# Shaping a minibinder against an Abi-like protein

The target is an Abi-like protein, or possibly one domain of it, and the binder is a helical miniprotein of 64 residues. All structures and binding effects described here are inferred by computation, not observed in experiments.

Target sequence: MDACHNDTVKALELYRWNLQLASAFQEVLSITEIVMRNAIDGALRTWNAHPDQQRRVIPHASQPPRANVLPPGPADWILGAASPLNSLMRSPRDTALRQAREARSRRPASHPRKAAPITHDDLLAQFTFGVFTKLLPTTDTTHRNYANRKLLWEQAVHHAFPHYTDDLDGEILADRVGRLHSLRNRVSHMEPLLSVNAVARHTDALKDVHPELTR

Starting binder: MDSERIREFSRFVKKYGSKLNKFELSREIRKLFTPSEVAKGIIFLVTNDFDDKDIEDFIKILSI

In silico complex, binder last:
Amino acid sequence: MDACHNDTVKALELYRWNLQLASAFQEVLSITEIVMRNAIDGALRTWNAHPDQQRRVIPHASQPPRANVLPPGPADWILGAASPLNSLMRSPRDTALRQAREARSRRPASHPRKAAPITHDDLLAQFTFGVFTKLLPTTDTTHRNYANRKLLWEQAVHHAFPHYTDDLDGEILADRVGRLHSLRNRVSHMEPLLSVNAVARHTDALKDVHPELTR
Amino acid sequence: MDSERIREFSRFVKKYGSKLNKFELSREIRKLFTPSEVAKGIIFLVTNDFDDKDIEDFIKILSI
Repeated sequence: MDACHNDTVKALELYRWNLQLASAFQEVLSITEIVMRNAIDGALRTWNAHPDQQRRVIPHASQPPRANVLPPGPADWILGAASPLNSLMRSPRDTALRQAREARSRRPASHPRKAAPITHDDLLAQFTFGVFTKLLPTTDTTHRNYANRKLLWEQAVHHAFPHYTDDLDGEILADRVGRLHSLRNRVSHMEPLLSVNAVARHTDALKDVHPELTR
Repeated sequence: MDSERIREFSRFVKKYGSKLNKFELSREIRKLFTPSEVAKGIIFLVTNDFDDKDIEDFIKILSI
């Protein structure tokens, strides 16, 4: 009786510890993502605003005003990107614009920007970790974006990562960021697994077939 | 971030990772490190020395 109760208490303590671990992972990974996003955005703003880039911004053939969207200034690279960034941003830009419009429509009445147009920062907030990983170099020389991602690193993105001075092609950084992206995806899936662990004292046989046991 | 605690975690895993089975390793880690320290320690190892397979194995071990 008391031994069974003590085992239950220990199982609940392990479950809580695992929930705290999952929470700690998400906190650290989210901070890392925010820092990386802001660093890349800053580097791209500076690069895109430079006169050399602004002379090469491709004019949109039809330029109807986008309803409730602030026209991009020189630094607003999401909607006003110079090549090669414009090519890389085609699909993520459209997705972010749709999502930012949906978010704008749901602003509560108390929102300080309830009626304000969508800005660069509103679009930036819609980007996921995966969007930024696709702006970094790739080692796959057959990838259709290999040359554009390499050029963008050389001209702009390396400024976001000043500690990577010996990573001339950006491949070490891109590998490490790719590993972090994989970890973030795995942590998102761990939350259901940690919930299963909450019943571990009654499902120990299921734990014995857990993937780490079958390695 | 406490860099000394993160280095202690890395040294512990490198020293005992091949000596302990995964349940023993997980148990000893839980005795010595907080959840925050383990999360930061794993992120440190991911960005420095471990391949993707090792990372997946660590995540699975610690999800028990």

The binder's third helix lies along a largely nonpolar stretch of target helix. Binder P35 and V38 rest on target W17 and L21, while binder A39, K40, I42 and I43 together cover target A24, F25, V28 and L29. Binder R30, in the second helix, reaches target L14 and W17. Binder V46, T47, F50, I55 and I59 face another target helix, which carries R176, R179, L180, L183 and R186.

Each design is made by changing the best binder so far, called the parent.

## The third helix and its flanks

Binder F33 grazes target W17, and binder E56 grazes target R186. How is the predicted favourability of binding affected by F33Y with E56D?

It is essentially unaffected, and the parent stays. The pose shifts, with Y33 still brushing target W17 and D56 making no steady contact. Both changes preserve the general chemistry of a marginal position, which may be why they matter little.

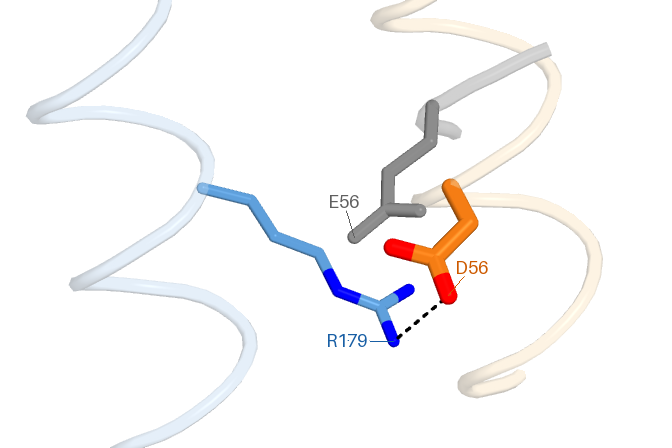
E56D near target R179, with the old binder laid onto the new pose, the old side chain in gray, the new in orange and the target in blue. Throughout, dashed lines are the polar contacts of just the one model drawn; the text follows the consensus of the predictions, so the two can differ.

Binder V38 rests on target W17 and L21, while binder T47 meets target L180 and makes a backbone hydrogen bond to target R176. Say we introduce V38M and T47Y: gain, loss, or no real change in modelled binding?

Loss, so neither is kept. The design has no reliable pose from which to read contacts. Both replacements are larger and could crowd the interface, but their effects cannot be separated.

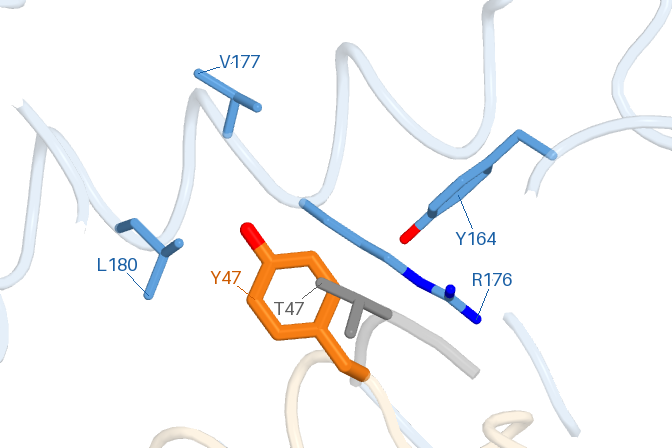
T47Y with target Y164, R176, V177 and L180.

Binder D49, in a loop, only skims target R179, and the binder's terminal I64 skims target L14 and N18. Is the target expected to be bound less tightly after D49G and I64Q?

No, more tightly, and this design becomes the parent. G49 and Q64 keep the same faint contacts, but the pose shifts and binder L62 settles against target W17. Glycine may let the loop adjust, or glutamine may suit an exposed chain end better than isoleucine.

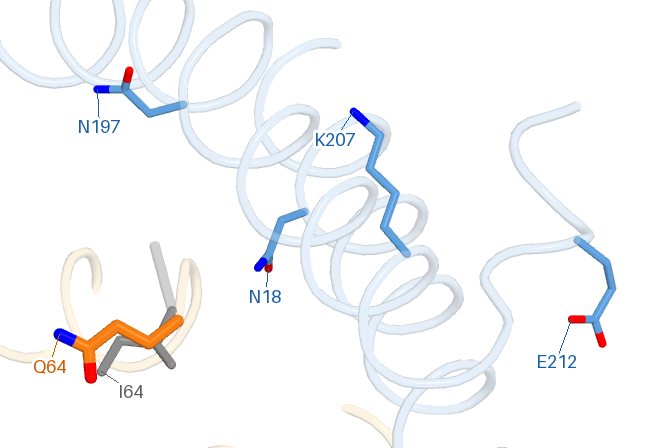
I64Q with target N18, N197, K207 and E212.

## The target helix from W17 to L29

Binder A39 sits against target A24 and F25, while binder Q64 brushes target L14 and N18. Judge the design with A39V and Q64M: does predicted binding drop?

Yes, it drops, and the parent stays. M64 remains peripheral. V39 also reaches target V28, while binder I43 exchanges target F25 for target L180. The branched valine plausibly disturbs the seating of the helix, so an added contact need not be a gain.

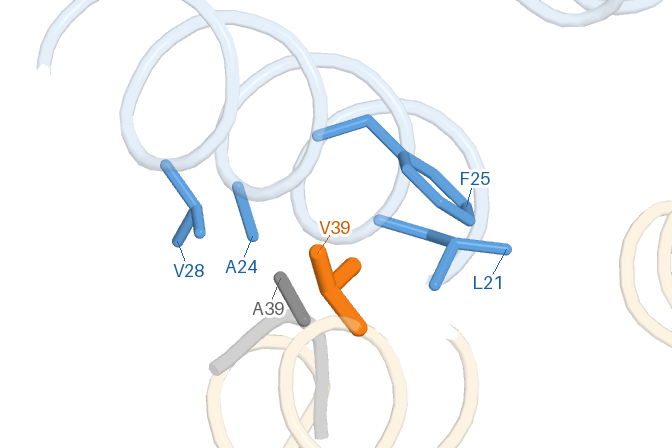
A39V among target L21, A24, F25 and V28.

Binder F33 lightly touches target W17, and binder K40 lies against target V28. Weaker or stronger in the prediction: the binder with F33L and K40E?

Much weaker, and both changes are discarded. No dependable pose emerges. Lysine can lay its hydrocarbon stem on a valine while holding its charge clear, whereas glutamate may bring a charge too near that nonpolar surface. Losing the aromatic ring at binder position 33 could also contribute.

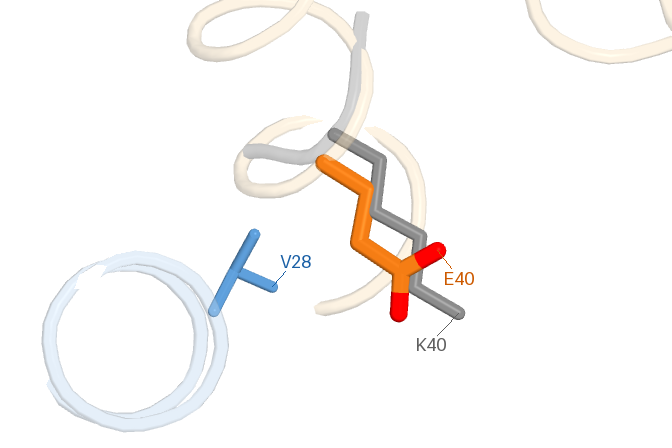
K40E beside target V28, with the variant laid onto the parent's pose.

Binder V38 covers target W17 and L21. Binder L62 also meets target W17 and has a backbone hydrogen bond to target N18. What do V38D and L62I do to the computed favourability of binding?

It goes down sharply, and the parent stands. The binder cannot be placed with confidence. Aspartate is the likelier cause, since burying a carboxylate against tryptophan and leucine strips away its water without supplying an opposite charge.

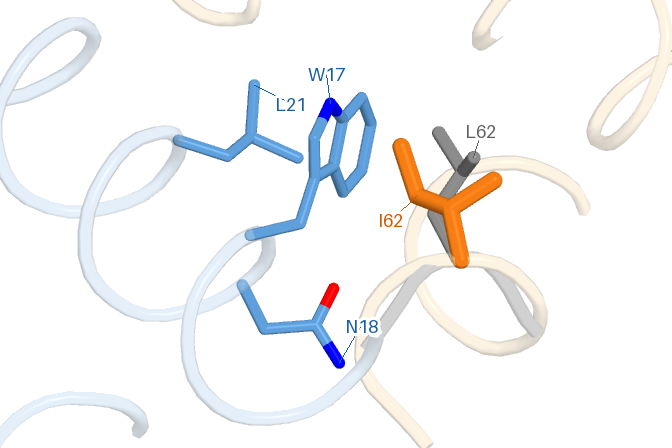
L62I with target W17, N18 and L21.

Binder A39 nestles against target A24 and F25, and in this parent binder E56 leans on target R186. Suppose we make A39E and E56Q: is the prediction a gain, a loss, or no real change?

A large loss, so neither is carried forward. No trustworthy pose is found. Glutamate probably brings too much bulk and charge to the space that alanine's methyl group occupies, though E56Q may share the blame.

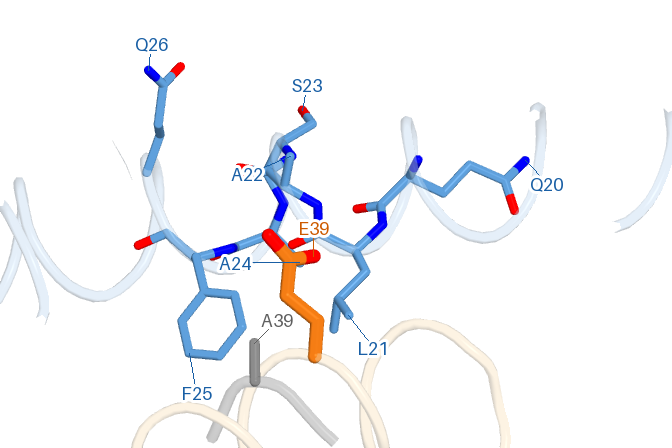
A39E with target residues Q20 through Q26, the variant laid onto the parent's pose.

Binder I43 spans target F25, V28 and L29, while binder D51 has no lasting target contact. Will the modelled binder hold the target less tightly after I43V and D51P?

No, far more tightly, and this is the new parent. V43 keeps target V28 and L29, P51 grazes target R179, and binder I59 regains its starting contact with target L183. The smaller valine may let the helices seat better, and proline may stiffen the loop before the binder's fourth helix. Either or both could be responsible.

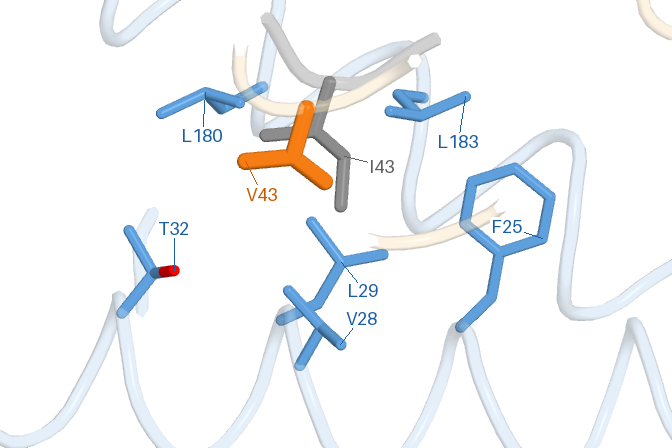
I43V with target F25, V28, L29, T32, L180 and L183.

## Around the target's arginine-bearing helix

Binder G49 skims target R176 and R179, and binder F50 makes a backbone hydrogen bond to the latter. Consider G49D with F50G: does computed binding drop?

Yes, it drops, leaving the parent in place. D49 only brushes target R176, G50 has no steady contact, and binder T47 loses its hydrogen bond to target R176. Binder D52 also comes close to the like-charged target D175. The loop probably loses the shape that presents its backbone to the arginines.

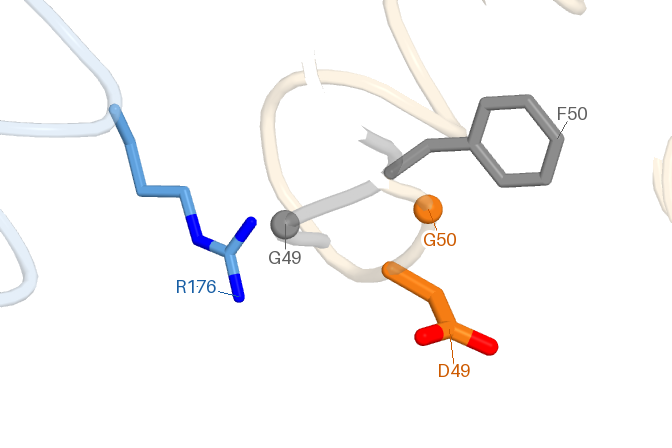
G49D and F50G near target R176.

Binder V46 lies on target R179 and L180, and binder D52 also rests against that arginine. Is the binder with V46A and D52E predicted to be weaker or stronger?

Neither, so the parent is retained. E52 forms a salt bridge with target R186, but A46 only grazes target R179 and L183, and binder V43 loses target L29. The new charge pair may offset the lost packing.

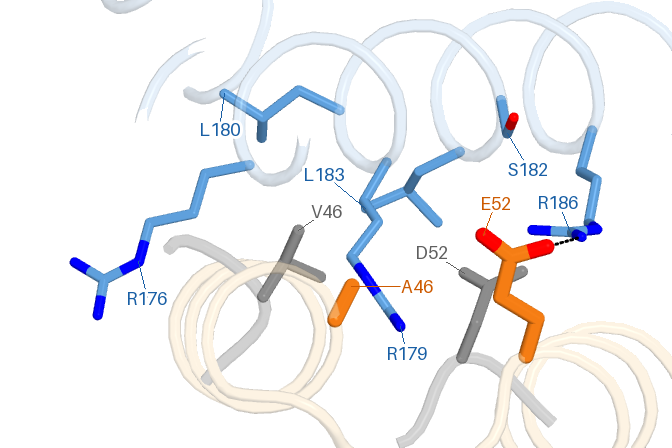
V46A and D52E with target R176, R179, L180, L183 and R186.

Binder T47 touches target L180 and has a backbone hydrogen bond to target R176, while binder L62 rests on target W17. How does the expected favourability of binding respond to T47I and L62I?

It is about the same, and neither change is kept. I47 loses the packing but keeps the hydrogen bond, which evidently needs no threonine hydroxyl. I62 meets target W17 and L21. Its tolerance here supports blaming V38D for the earlier loss.

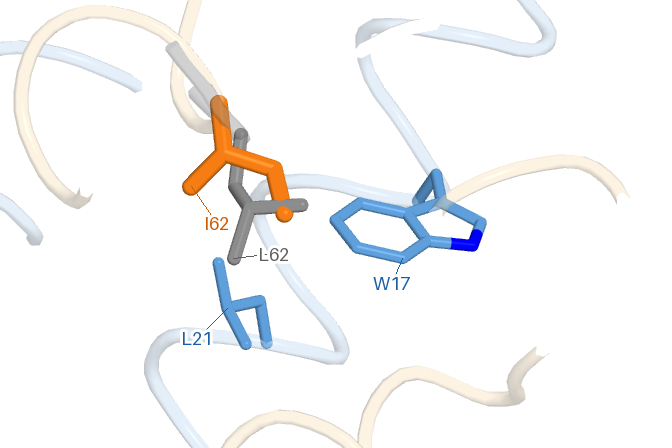
L62I beside target W17 and L21.

Binder I42 presses on target F25, and binder F50 has its backbone hydrogen bond to target R179. Say we build in I42V and F50V: gain, loss, or no real change in predicted binding?

Loss, and the parent stays. V42 still meets target F25, but the pose shifts and V50 merely skims target R179. Binder D52 loses its packing against that arginine, as does binder L62 against target W17. Both replacements of F50 lose the hydrogen bond, hinting that its ring helps position the loop, although neither is tested alone.

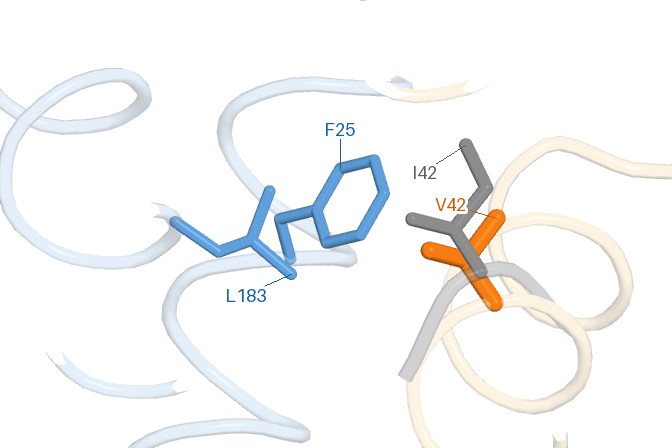
I42V with target F25 and L183.

## The surface near target A24 and the interface rim

Binder A39 contacts target A24 and F25, and binder N48 just reaches target R176. Is the target predicted to be held less tightly after A39S and N48L?

Yes, far less tightly, so both are dropped. S39 and L48 keep the same partners, but binder V43 loses target V28 and binder I59 loses target L183. A hydroxyl may be costly in this nonpolar spot. Together with the valine and glutamate designs, this suggests that binder position 39 needs to be both small and nonpolar, though each design carries another change.

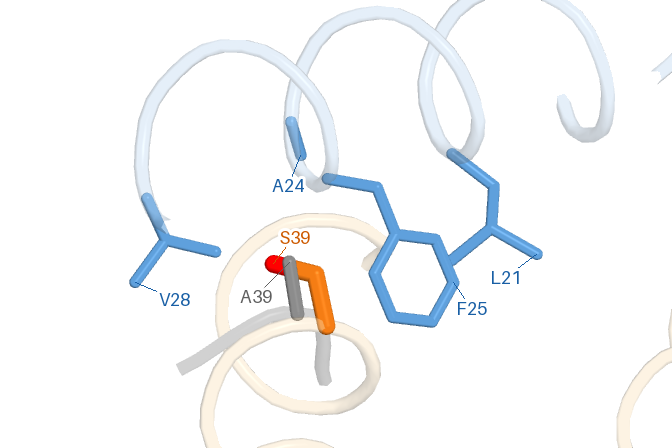
A39S among target L21, A24, F25 and V28.

Binder I61 makes no persistent target contact, and binder Q64 brushes target L14 and N18. Judge I61V with Q64L: does modelled binding fall?

No, it holds about steady, and the parent remains. V61 still has no regular partner, and L64 grazes target N18 and A198. Both probably lie too far toward the edge for these changes to matter.

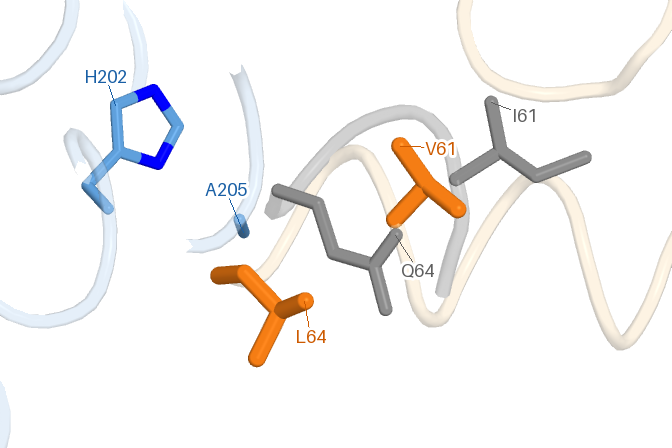
Q64L and I61V with target H202 and A205, the old binder laid onto the new pose.

Binder R30 lies across target L14 and W17, while binder N48 skims target R176. Weaker or stronger, as computed: the binder with R30K and N48T?

Stronger, and both changes enter the parent. K30 retains only target W17, T48 still skims target R176, and binder I59 loses target L183. These contacts do not explain the improvement.

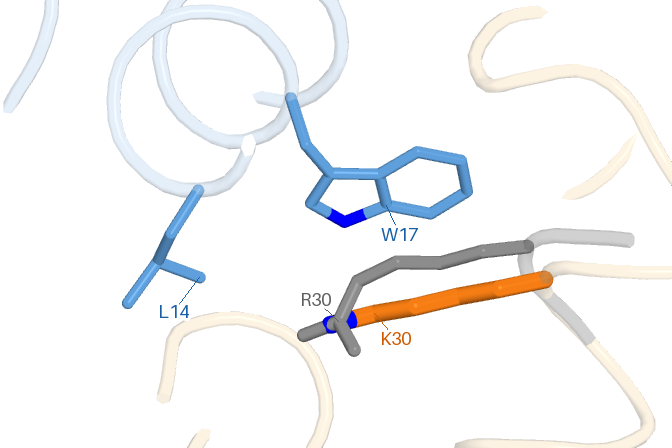
R30K with target L14 and W17.

Binder S36 lightly touches target A24, and binder D52 leans on target R179. How is the predicted favourability of binding affected by S36Y and D52N?

It goes down, so neither is adopted. Y36 spreads over target A24, E27 and V28, while N52 only grazes target R179. Removing a negative charge beside arginine may cost more than the ring gains, or the ring itself may crowd the helix.

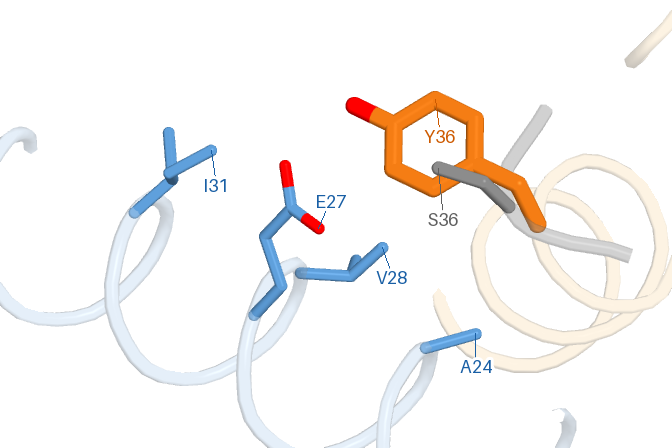
S36Y with target A24, E27, V28 and I31.

## The whole interface

The best design carries R30K, I43V, N48T, D49G, D51P and I64Q. It has a confidently modelled interface and is predicted to bind far better than the start.

Final binder: MDSERIREFSRFVKKYGSKLNKFELSREIKKLFTPSEVAKGIVFLVTTGFPDKDIEDFIKILSQ

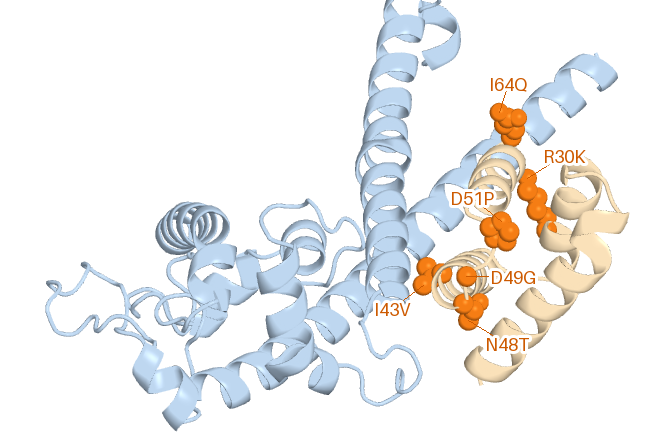
The final complex, with the target in pale blue, the binder in pale orange and side chains that differ from the start as orange spheres.

The predictions favour a closely fitting nonpolar helix face: binder P35 and V38 on target W17 and L21, binder A39 and I42 on target F25, and binder V43 and the stem of K40 on target V28. Binder K30 and L62 flank target W17, and binder I59 bridges target F25 and R186.

Beside the target's arginines, they favour nonpolar packing from binder V46, an acidic residue at binder position 52, and a G49–F50–P51 loop, with backbone hydrogen bonds from binder T47 and F50 to target R176 and R179 respectively.

Because the changes come in pairs, preferences at single positions remain inferences. On the binder, the predictions argue against negative charge at 38 or 40, anything larger or more polar than alanine at 39, loss of the ring at 50, and bulky additions along the contact face of the third helix.